The target was a MarR family transcriptional regulator, with this sequence: MSDLKFKEINLQKGQFTFLTRICENQGTNQIDLSNLLKVDKTTTTKAIQKLIEAGYIEKKRDDIDKRMWRLYPKEKALKTYTFIIEEENRNIQACINNFSEEEKKLVSKLIKKMRKNIENDWKEIKNF

The starting antibody Fv, numbered sequentially along each of its heavy and light chains, was: VH: DVQLVESGGGLVQPGGSRKLSCAASGFTFSKRNMHWVRQAPEMGLEWVAYIDFTGNVKYYGDTVKGRFTISRDNPKNTLFLQMTSLRSEDTAMYYCAREYETEDIKIPEFAYWGQGTSVTVSS VL: NIMLTQSPSSLAVSAGERVTMSCKSTQSLFDSIDKKNDLAWYQQKPGQSPKLLIYWASTRYSGVPDRFTGSGSGTDFTLTINSVQPEDLAVYYCHQGYSGFTFGGGTKLEIK

The predicted pose of the binder on its target:
């Protein structure tokens, strides 16, 4: 991911993981997100608040259980998510040249897995 | 023009299954929460099910929980209600409904209703 | 579960008369965050789908005549029709959206 485009997105390293998971699990809540990412509640709360302040996501009260707040991406987040996925795909297309159709299907599955692992692990903190 | 058109009703035997559809037009369906509401003959209104605009968040009335499944196909602007293990008590007119929402107002109330589709559960 | 009790179950009046009907909730419908009562009124004319009349206890929905007035708060709510018209023949339902979704049993209005 280019430093220029990452700078334009204005995301801190840890926020990236929360953003992508909210885009993938629209309508999630803080507890489920914390469990999904294996991150404590305090860290999850802080990351959510920063994403709200930066205009990426919004909280909405649940329509049935008014004590619950649900998380939704705004358009800014969806555009950022699309860019991230396209960059990952571009890099991997160079790697899977000449793969069979079965190999490509398996790699697509594994790419999704790898992206989630990277977002969950320390590796997202490093330079991409 | 907001328009909601239900279909898929009819006569079904107790213990049977039926899938209702609601075709939506005149608004951005993929941005609106949707509901099913029913009315038994000569009776009042009963809320049945809710689905949020993403399709991920679903709730059911106690009388149908475990037997009915709400779903949506946002690309096709269609809401569904899959009914199973049907009982005589499920005999009703089934309406799909959209919540009231404007730029400034979002409330848990039904501003838009279809004409309904009738389901009769009888041997 | 929030229960809504409407009274009377039916009434008949002459055109031009004033009508009042009641909706009582087993729990307060006041949302302290939004500062609104999540109580609405619906009208269902014979053979038609329900129509939203009043939301937030007292706010008329778009196109609803000003003879329809909602009032009350907390657990006690009232719909008033000032000078009933022949076209007001309907069943009127109250509804709560505070915790889940519950309709009252309805009040049937007939015109003599």
């Amino acid at each position: 991911m280019s430093d220029l485009k990452f700078k334009e997105i204005n995301l801190q390293k840890g926020q990236f993981t929360f953003l992508t998971r909210i885009c993938e699990n629209q309508g999630t809540n803080q507890i489920d997100l914390s469990n999904l990412l294996k991150v404590d509640k305090t860290t999850t709360t802080k990351a959510i608040q920063k994403l709200i302040e930066a205009g990426y996501i919004e909280k909405k009260r649940d329509d049935i259980d008014k004590r619950m707040w649900r998380l939704y991406p705004k358009e800014k987040a969806l555009k950022t998510y699309t860019f991230i996925i396209e960059e990952e795909n571009r890099n991997i297309q160079a790697c899977i040249n000449n793969f069979s159709e079965e190999e490509k299907k398996l790699v697509s599955k594994l790419i999704k897995k790898m992206r989630k692992n990277i977002e969950n692990d320390w590796k997202e903190i490093k330079n991409f | 023009d907001v328009q909601l058109v239900e279909s898929g009703g009819g006569l079904v035997q107790p213990g049977g299954s039926r899938k209702l559809s609601c075709a939506a037009s005149g608004f951005t369906f993929s941005k609106r929460n949707m509901h099913w509401v029913r009315q038994a003959p000569e009776m009042g209104l009963e809320w049945v099910a809710y689905i949020d605009f993403t399709g991920n968040v679903k709730y059911y009335g106690d009388t149908v929980k475990g037997r009915f499944t709400i779903s949506r196909d946002n690309p096709k602007n269609t809401l569904f209600l899959q009914m199973t293990s049907l009982r005589s008590e499920d005999t009703a007119m089934y309406y799909c409904a959209r919540e009231y929402e404007t730029e400034d107002i979002k409330i848990p109330e039904f501003a838009y209703w279809g004409q309904g589709t009738s389901v009769t559960v009888s041997s | 579960n929030i229960m809504l009790t409407q009274s009377p179950s039916s009434l008949a009046v002459s055109a031009g008369e004033r009508v009042t009907m009641s909706c009582k909730s087993t729990q307060s419908l006041f949302d302290s965050i939004d500062k609104k009562n999540d109580l609405a009124w619906y009208q269902q004319k014979p053979g038609q789908s329900p129509k939203l009349l009043i939301y937030w206890a007292s706010t008329r929905y778009s196109g609803v005549p000003d003879r329809f007035t909602g009032s009350g708060s907390g657990t006690d709510f009232t719909l008033t029709i000032n000078s009933v018209q022949p076209e007001d023949l309907a069943v009127y339902y109250c509804h709560q959206g505070y915790s889940g979704f519950t309709f009252g049993g309805g009040t049937k209005l007939e015109i003599k």

All structures and changes in binding described here were predicted by a computational model, and none was measured.

The first design combined light G97->S and light Y98->L in CDR-L3, where both original residues only grazed target K66. The pair was predicted to improve binding. Light S97 formed a backbone hydrogen bond to target K66, while light L98 lay loosely against target I64 and K66. Heavy Y50 also gained packing against target I64, and heavy P108 against target D63. A closer fit around this target loop probably helped, although neither substitution could be credited alone. Both were carried into the parent sequence, the best design so far and the basis for the next.

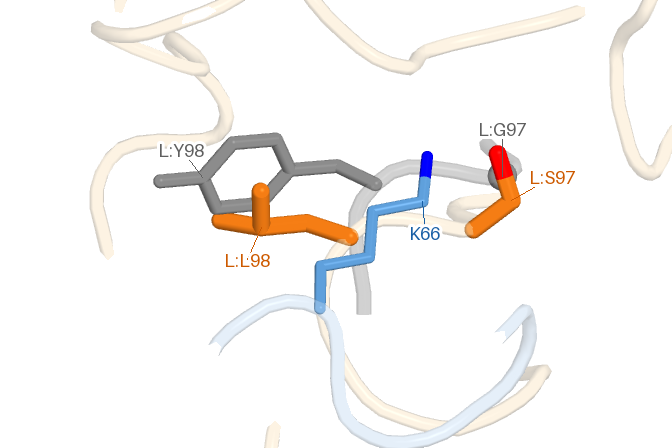
Light G97->S and Y98->L beside target K66, with old side chains in gray, new ones in orange and target residues in blue. These views use one predicted model apiece and draw its polar contacts as dashes; the text goes by what most predictions agree on, which may be fewer bonds.

Light D38->Q replaced a CDR-L1 aspartate that formed a salt bridge with target K66. Predicted binding was unchanged. The glutamine made no lasting contact with the target, and the hydrogen bond from light S97 to target K66 disappeared too. These polar contacts may have contributed little overall, as often happens when water competes for the same groups. The parent sequence kept its aspartate.

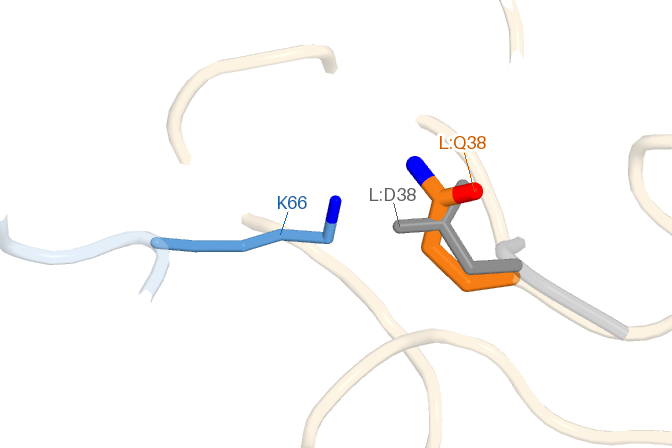
Light D38->Q, shown with target K66.

Heavy N33->Q and light D34->E each lengthened a side chain by one methylene group. Heavy N33, in CDR-H1, had hydrogen bonded to target D63, and light D34, in CDR-L1, had formed a salt bridge with target R61. The result was a predicted loss, and the design was set aside. Both new residues merely brushed their partners, and heavy P108 lost its packing against target D63. Because the functional groups were preserved, reach and geometry probably mattered at one or both sites.

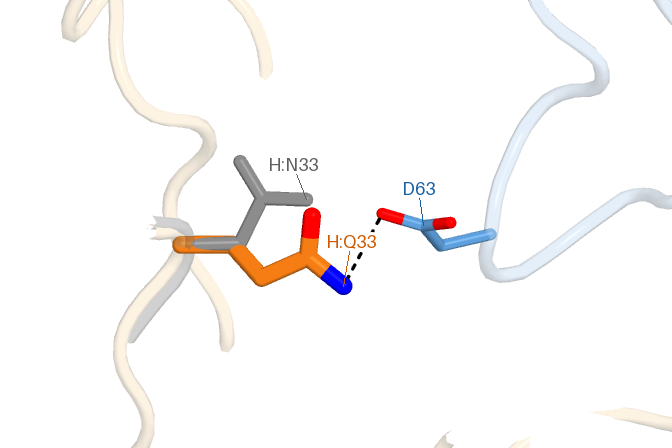
Heavy N33->Q, shown with target D63.

In CDR-H2, heavy D52->P was paired with heavy V57->M. The aspartate had hydrogen bonded to target Y72, and the valine had rested against target G27 and R70. Predicted affinity stayed about the same, so neither substitution was kept. The binder shifted, leaving the proline in faint contact with target D63 and the methionine against target R70. Heavy N33, F53 and T54 lost contacts, but light Q27 gained a hydrogen bond to target R67, and light D38 and L98 made new contacts with target K66. Gains on the light chain apparently offset losses on the heavy chain.

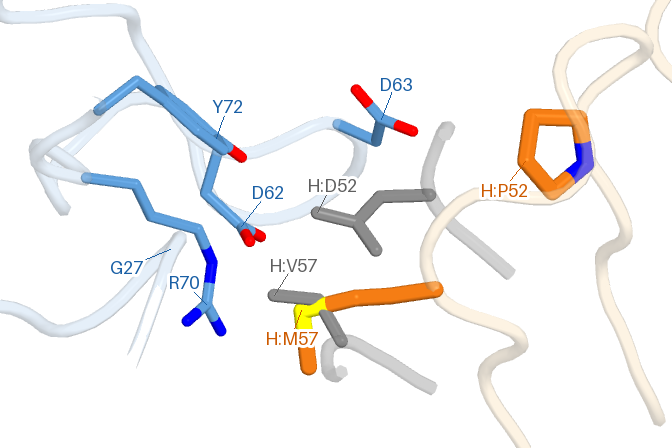
Heavy D52->P and V57->M among target G27, D62, D63, R70 and Y72.

The next design carried heavy Y50->A and light D34->L. The CDR-H2 tyrosine had hydrogen bonded to target D63 and packed against target D63 and I64, while the aspartate had paired with target R61. Predicted affinity decreased sharply, and the pair was dropped. The alanine retained only the packing against target I64, and the leucine scarcely reached target R61 and K66. Despite some new packing elsewhere, hydrogen bonds were lost between heavy D52 and target Y72 and between the backbones of light G100 and target I64. Removing the aromatic ring and the polar groups probably caused the loss, but their shares could not be separated.

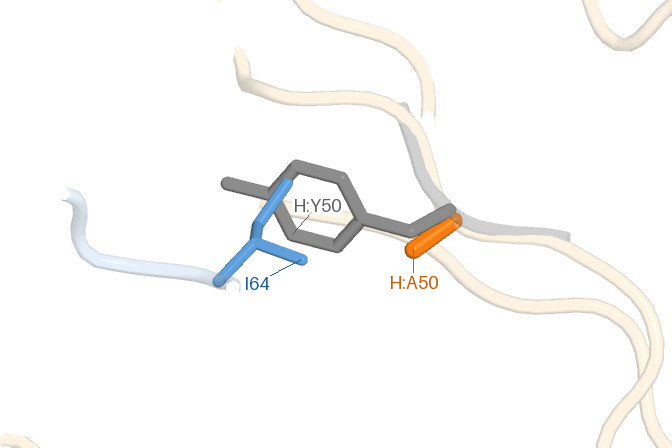
Heavy Y50->A near target I64, with the old binder laid onto the new pose.

Heavy Y59->F removed only a hydroxyl group from a CDR-H2 tyrosine that hydrogen bonded to target D62 and R70 and lay against target D62 and I64. The substitution was predicted to be harmful and was not retained. The phenylalanine still contacted target I64, but the binder moved. Heavy N33 lost its bond to target D63, heavy D52 and F53 lost their hold on target Y72, and heavy D52 approached the like charge of target D63. The hydroxyl therefore seemed to help set the orientation of the whole binder.

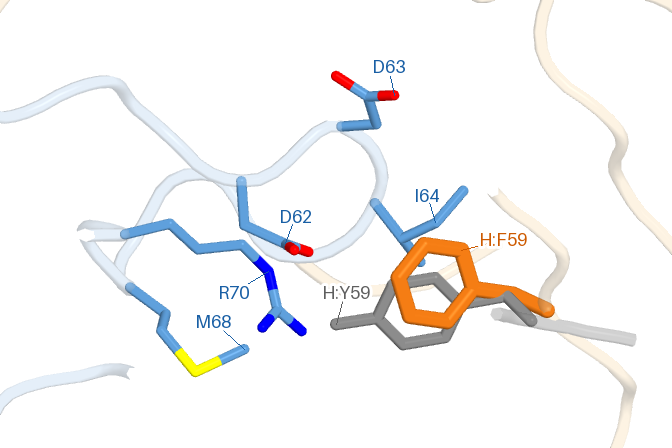
Heavy Y59->F with target D62, D63, I64, M68 and R70.

Heavy E99->F changed a CDR-H3 glutamate that sat close to another acid, target D63. This gave a predicted gain. The phenylalanine packed against target D63, while heavy P108 ceased to do so. The likely explanation was relief of charge repulsion, perhaps aided by the ring filling space beside the aspartate. Heavy F99 joined the parent sequence.

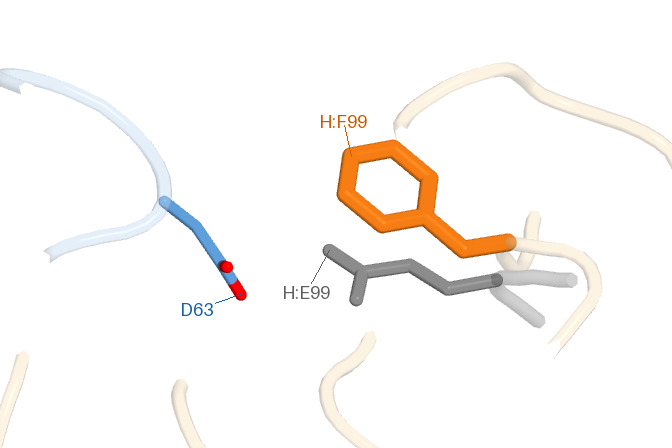
Heavy E99->F beside target D63.

Heavy N33->W and heavy P108->I introduced larger hydrophobic side chains. The asparagine had hydrogen bonded to target D63, and the CDR-H3 proline had only skimmed target K66. Predicted binding was greatly reduced, and the parent sequence stood. The binder could not be placed reliably on the target, so no new contacts could be assigned. Crowding near target D63 or a change in loop shape was possible, but remained conjecture.

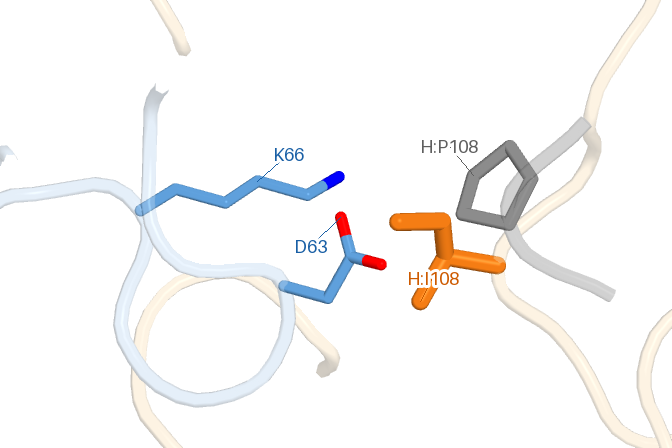
Heavy P108->I, shown with target D63 and K66.

Another CDR-H2 design joined heavy V57->K to heavy Y59->I. The valine had contacted target G27 and R70, while the tyrosine had bonded to target D62 and R70 and touched target I64. Together the substitutions were predicted to impair binding, and neither was kept. In a shifted pose, the lysine formed salt bridges with target D62 and D63, the isoleucine met target I64, and the light chain gained contacts. However, heavy N33, D52 and F53 lost the same interactions as with heavy Y59->F. The new salt bridges apparently could not compensate for the disrupted arrangement.

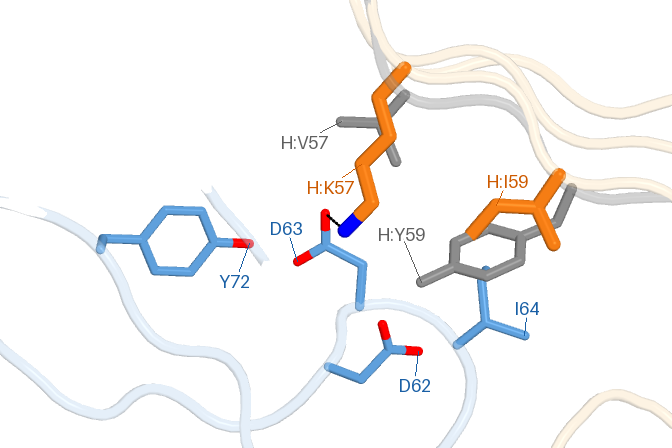
Heavy V57->K and Y59->I with target D62, D63, I64 and Y72, the old binder overlaid on the new pose.

Heavy T54->V was tested with heavy V57->D. In CDR-H2, the threonine had lain against target Q26 and Y72, and the valine against target G27 and R70. A large predicted loss followed, and the design was discarded. Heavy V54 had no stable contact, while heavy D57 formed a salt bridge with target R70 but also came near target D63. The binder again shifted, gaining light chain contacts at the expense of heavy N33, D52 and F53. Repulsion from target D63 and the lost threonine packing may both have contributed.

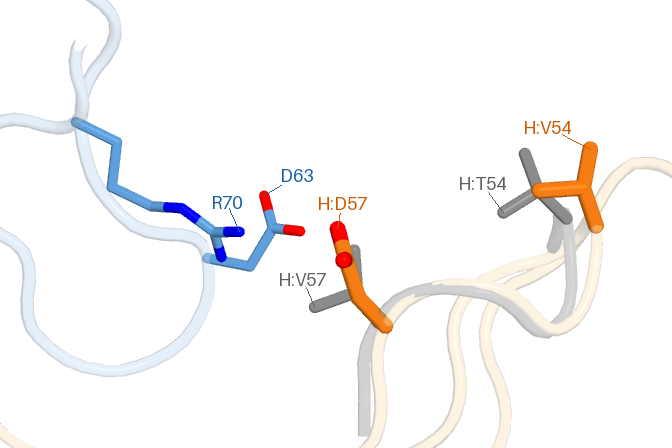
Heavy T54->V and V57->D with target D63 and R70, the old binder overlaid on the new pose.

Light I33->E put an acid in place of a CDR-L1 isoleucine that leaned on target R61. It was predicted to be harmless, but offered no gain and was not adopted. The glutamate packed against target R61 and W69 without forming a salt bridge. Light D31 and D34 already paired with that arginine, so another acid may have had little to add.

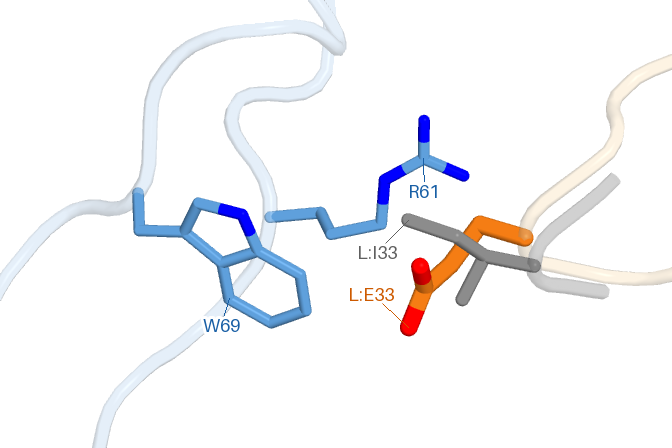
Light I33->E beside target R61 and W69.

Heavy Y50->R placed a positive charge where the tyrosine had bonded to target D63 and packed against target D63 and I64. This was predicted to impair binding severely, and the tyrosine stayed. The arginine formed salt bridges with target D62 and D63 and still touched target I64, but heavy K106 lost its own salt bridge to target D63. The arginine probably competed with that lysine while failing to reproduce the fit of the ring. A need for the tyrosine's shape and hydroxyl would also agree with the earlier alanine design.

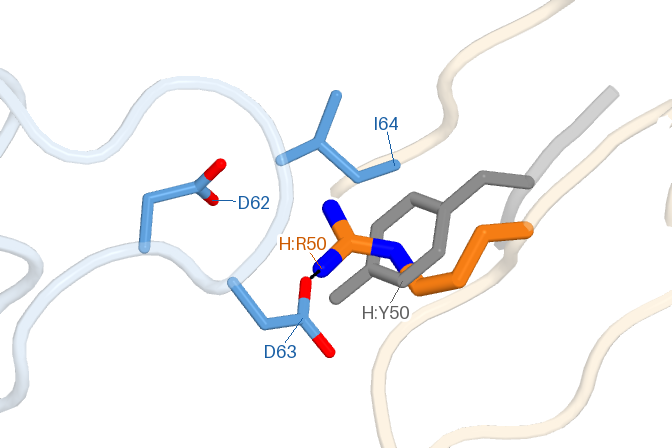
Heavy Y50->R with target D62, D63 and I64.

Heavy E109->H in CDR-H3 was combined with light S99->N in CDR-L3. The glutamate had no persistent target contact, and the serine only brushed target I64. Predicted affinity increased, and both substitutions entered the parent sequence. The histidine likewise made no lasting contact and the asparagine remained at the edge of target I64, so the contacts did not explain the gain. Removing a negative charge might have favored approach to the acidic target loop, but neither substitution was tested alone.

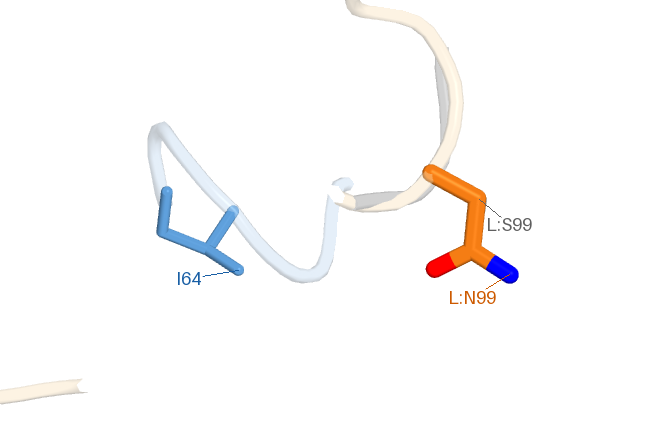
Light S99->N near target I64.

Heavy D52->S and heavy P108->L altered the aspartate bonded to target Y72 and the proline that lightly touched target K66. Predicted binding was reduced, so the pair was rejected. The serine had no stable contact, and heavy T54 lost its packing against target Y72, although the leucine met target D63 and light D31 gained a salt bridge to target K66. A looser hold on target Y72 was a plausible cause. However, the design containing heavy D52->P had tolerated losing the same hydrogen bond in a shifted pose, so replacing heavy P108 may also have mattered.

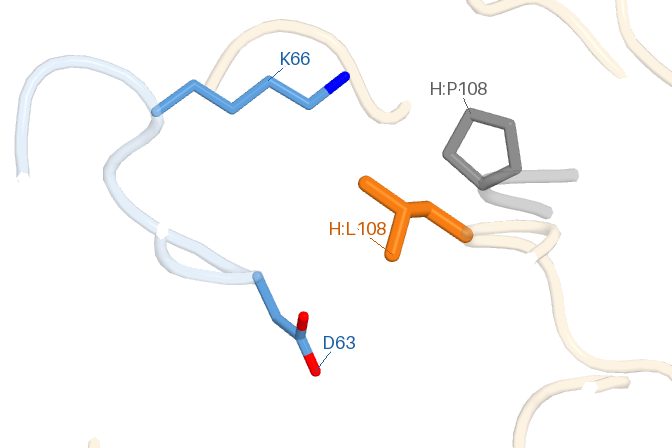
Heavy P108->L with target D63 and K66.

Light I33->E was then tried in the updated parent sequence, where the isoleucine still rested on target R61. There was no appreciable predicted gain or loss. The glutamate packed against target R61 alone, suggesting that its methylene groups could stand in for the isoleucine. It was not carried forward.

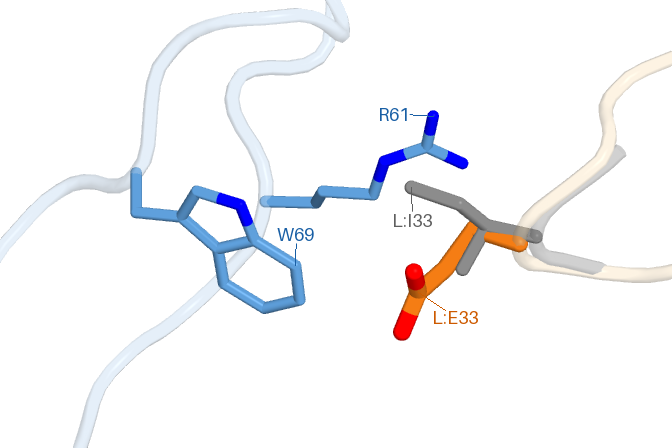
Light I33->E, shown with target R61 and W69.

Heavy N56->D was paired with light L98->Y, which restored the starting tyrosine. The CDR-H2 asparagine had hydrogen bonded to the backbone of target Q26, and the leucine had grazed target I64 and K66. The combination was predicted to be very harmful and was dropped. The aspartate made only slight contact with target Q26, as did the tyrosine with target K66. Unlike an amide, a carboxylate cannot donate a hydrogen bond, which could explain the lost backbone interaction. The reversion may also have undone part of the earlier CDR-L3 gain.

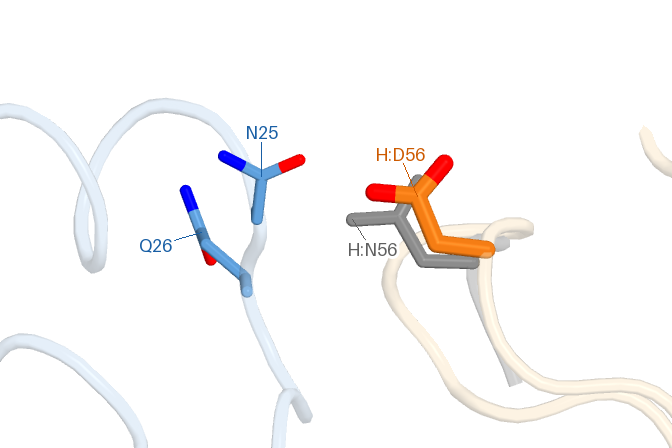
Heavy N56->D beside target N25 and Q26.

Heavy R32->L accompanied light I33->E in a further design. The CDR-H1 arginine had no lasting target contact, while the isoleucine lay against target R61. Predicted binding was essentially unchanged, and neither substitution was adopted. The leucine did not engage the target and the glutamate preserved the packing against target R61, consistent with both positions being tolerant.

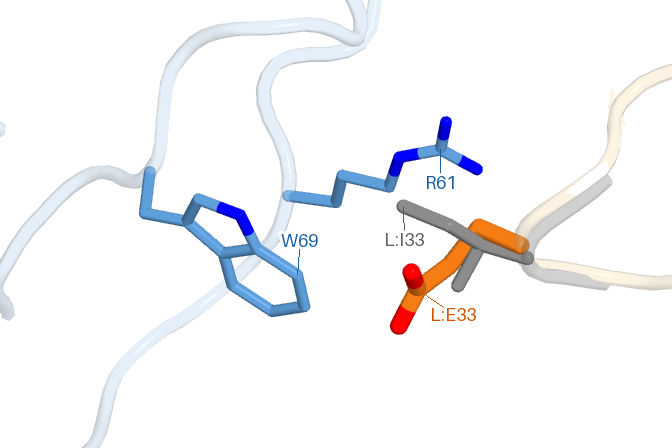
Light I33->E near target R61 and W69.

The best design overall carried heavy E99->F and E109->H with light G97->S, Y98->L and S99->N. It showed a large predicted gain over the starting Fv, and its interface was modelled with confidence. Its sequence was: VH: DVQLVESGGGLVQPGGSRKLSCAASGFTFSKRNMHWVRQAPEMGLEWVAYIDFTGNVKYYGDTVKGRFTISRDNPKNTLFLQMTSLRSEDTAMYYCARFYETEDIKIPHFAYWGQGTSVTVSS VL: NIMLTQSPSSLAVSAGERVTMSCKSTQSLFDSIDKKNDLAWYQQKPGQSPKLLIYWASTRYSGVPDRFTGSGSGTDFTLTINSVQPEDLAVYYCHQSLNGFTFGGGTKLEIK

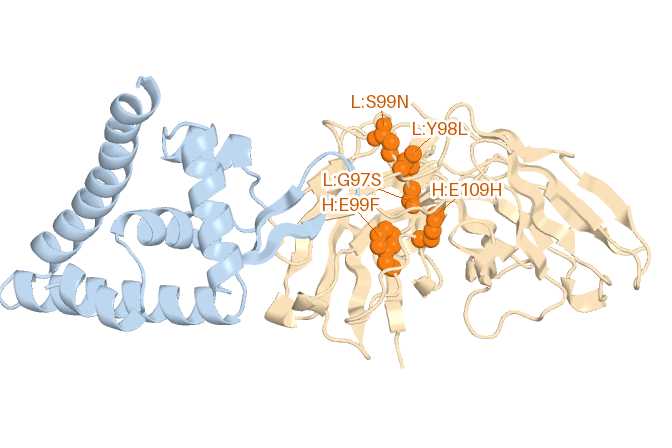
The final complex, with the target in pale blue, the binder in pale orange and side chains that differ from the start as orange spheres.

The predictions favored a binder that closely fitted the target loop from D62 to K66. Around target D63, they favored a short amide at heavy 33, tyrosine at heavy 50 and an uncharged ring instead of an acid at heavy 99, with the salt bridge from heavy K106 intact. Heavy 59 called for tyrosine, whose hydroxyl reached target D62 and R70. Heavy W47, Y50 and Y59 and light F101 surrounded target I64 with aromatic surface, while light S97 and G100 held the loop through backbone hydrogen bonds.

Beside this core, the preferred pose kept heavy D52, F53 and T54 against target Y72, an amide at heavy 56 for the backbone of target Q26, and a nonpolar side chain at heavy 57. Light D31 and D34 supplied short acids for target R61, whereas light 33 and 38 tolerated the replacements tried. The predictions generally disfavored acids near target D63, replacement of heavy Y50 or Y59, and designs that enlarged heavy N33 or replaced heavy P108. New salt bridges brought no predicted gain when they came at the cost of established hydrogen bonds and packing.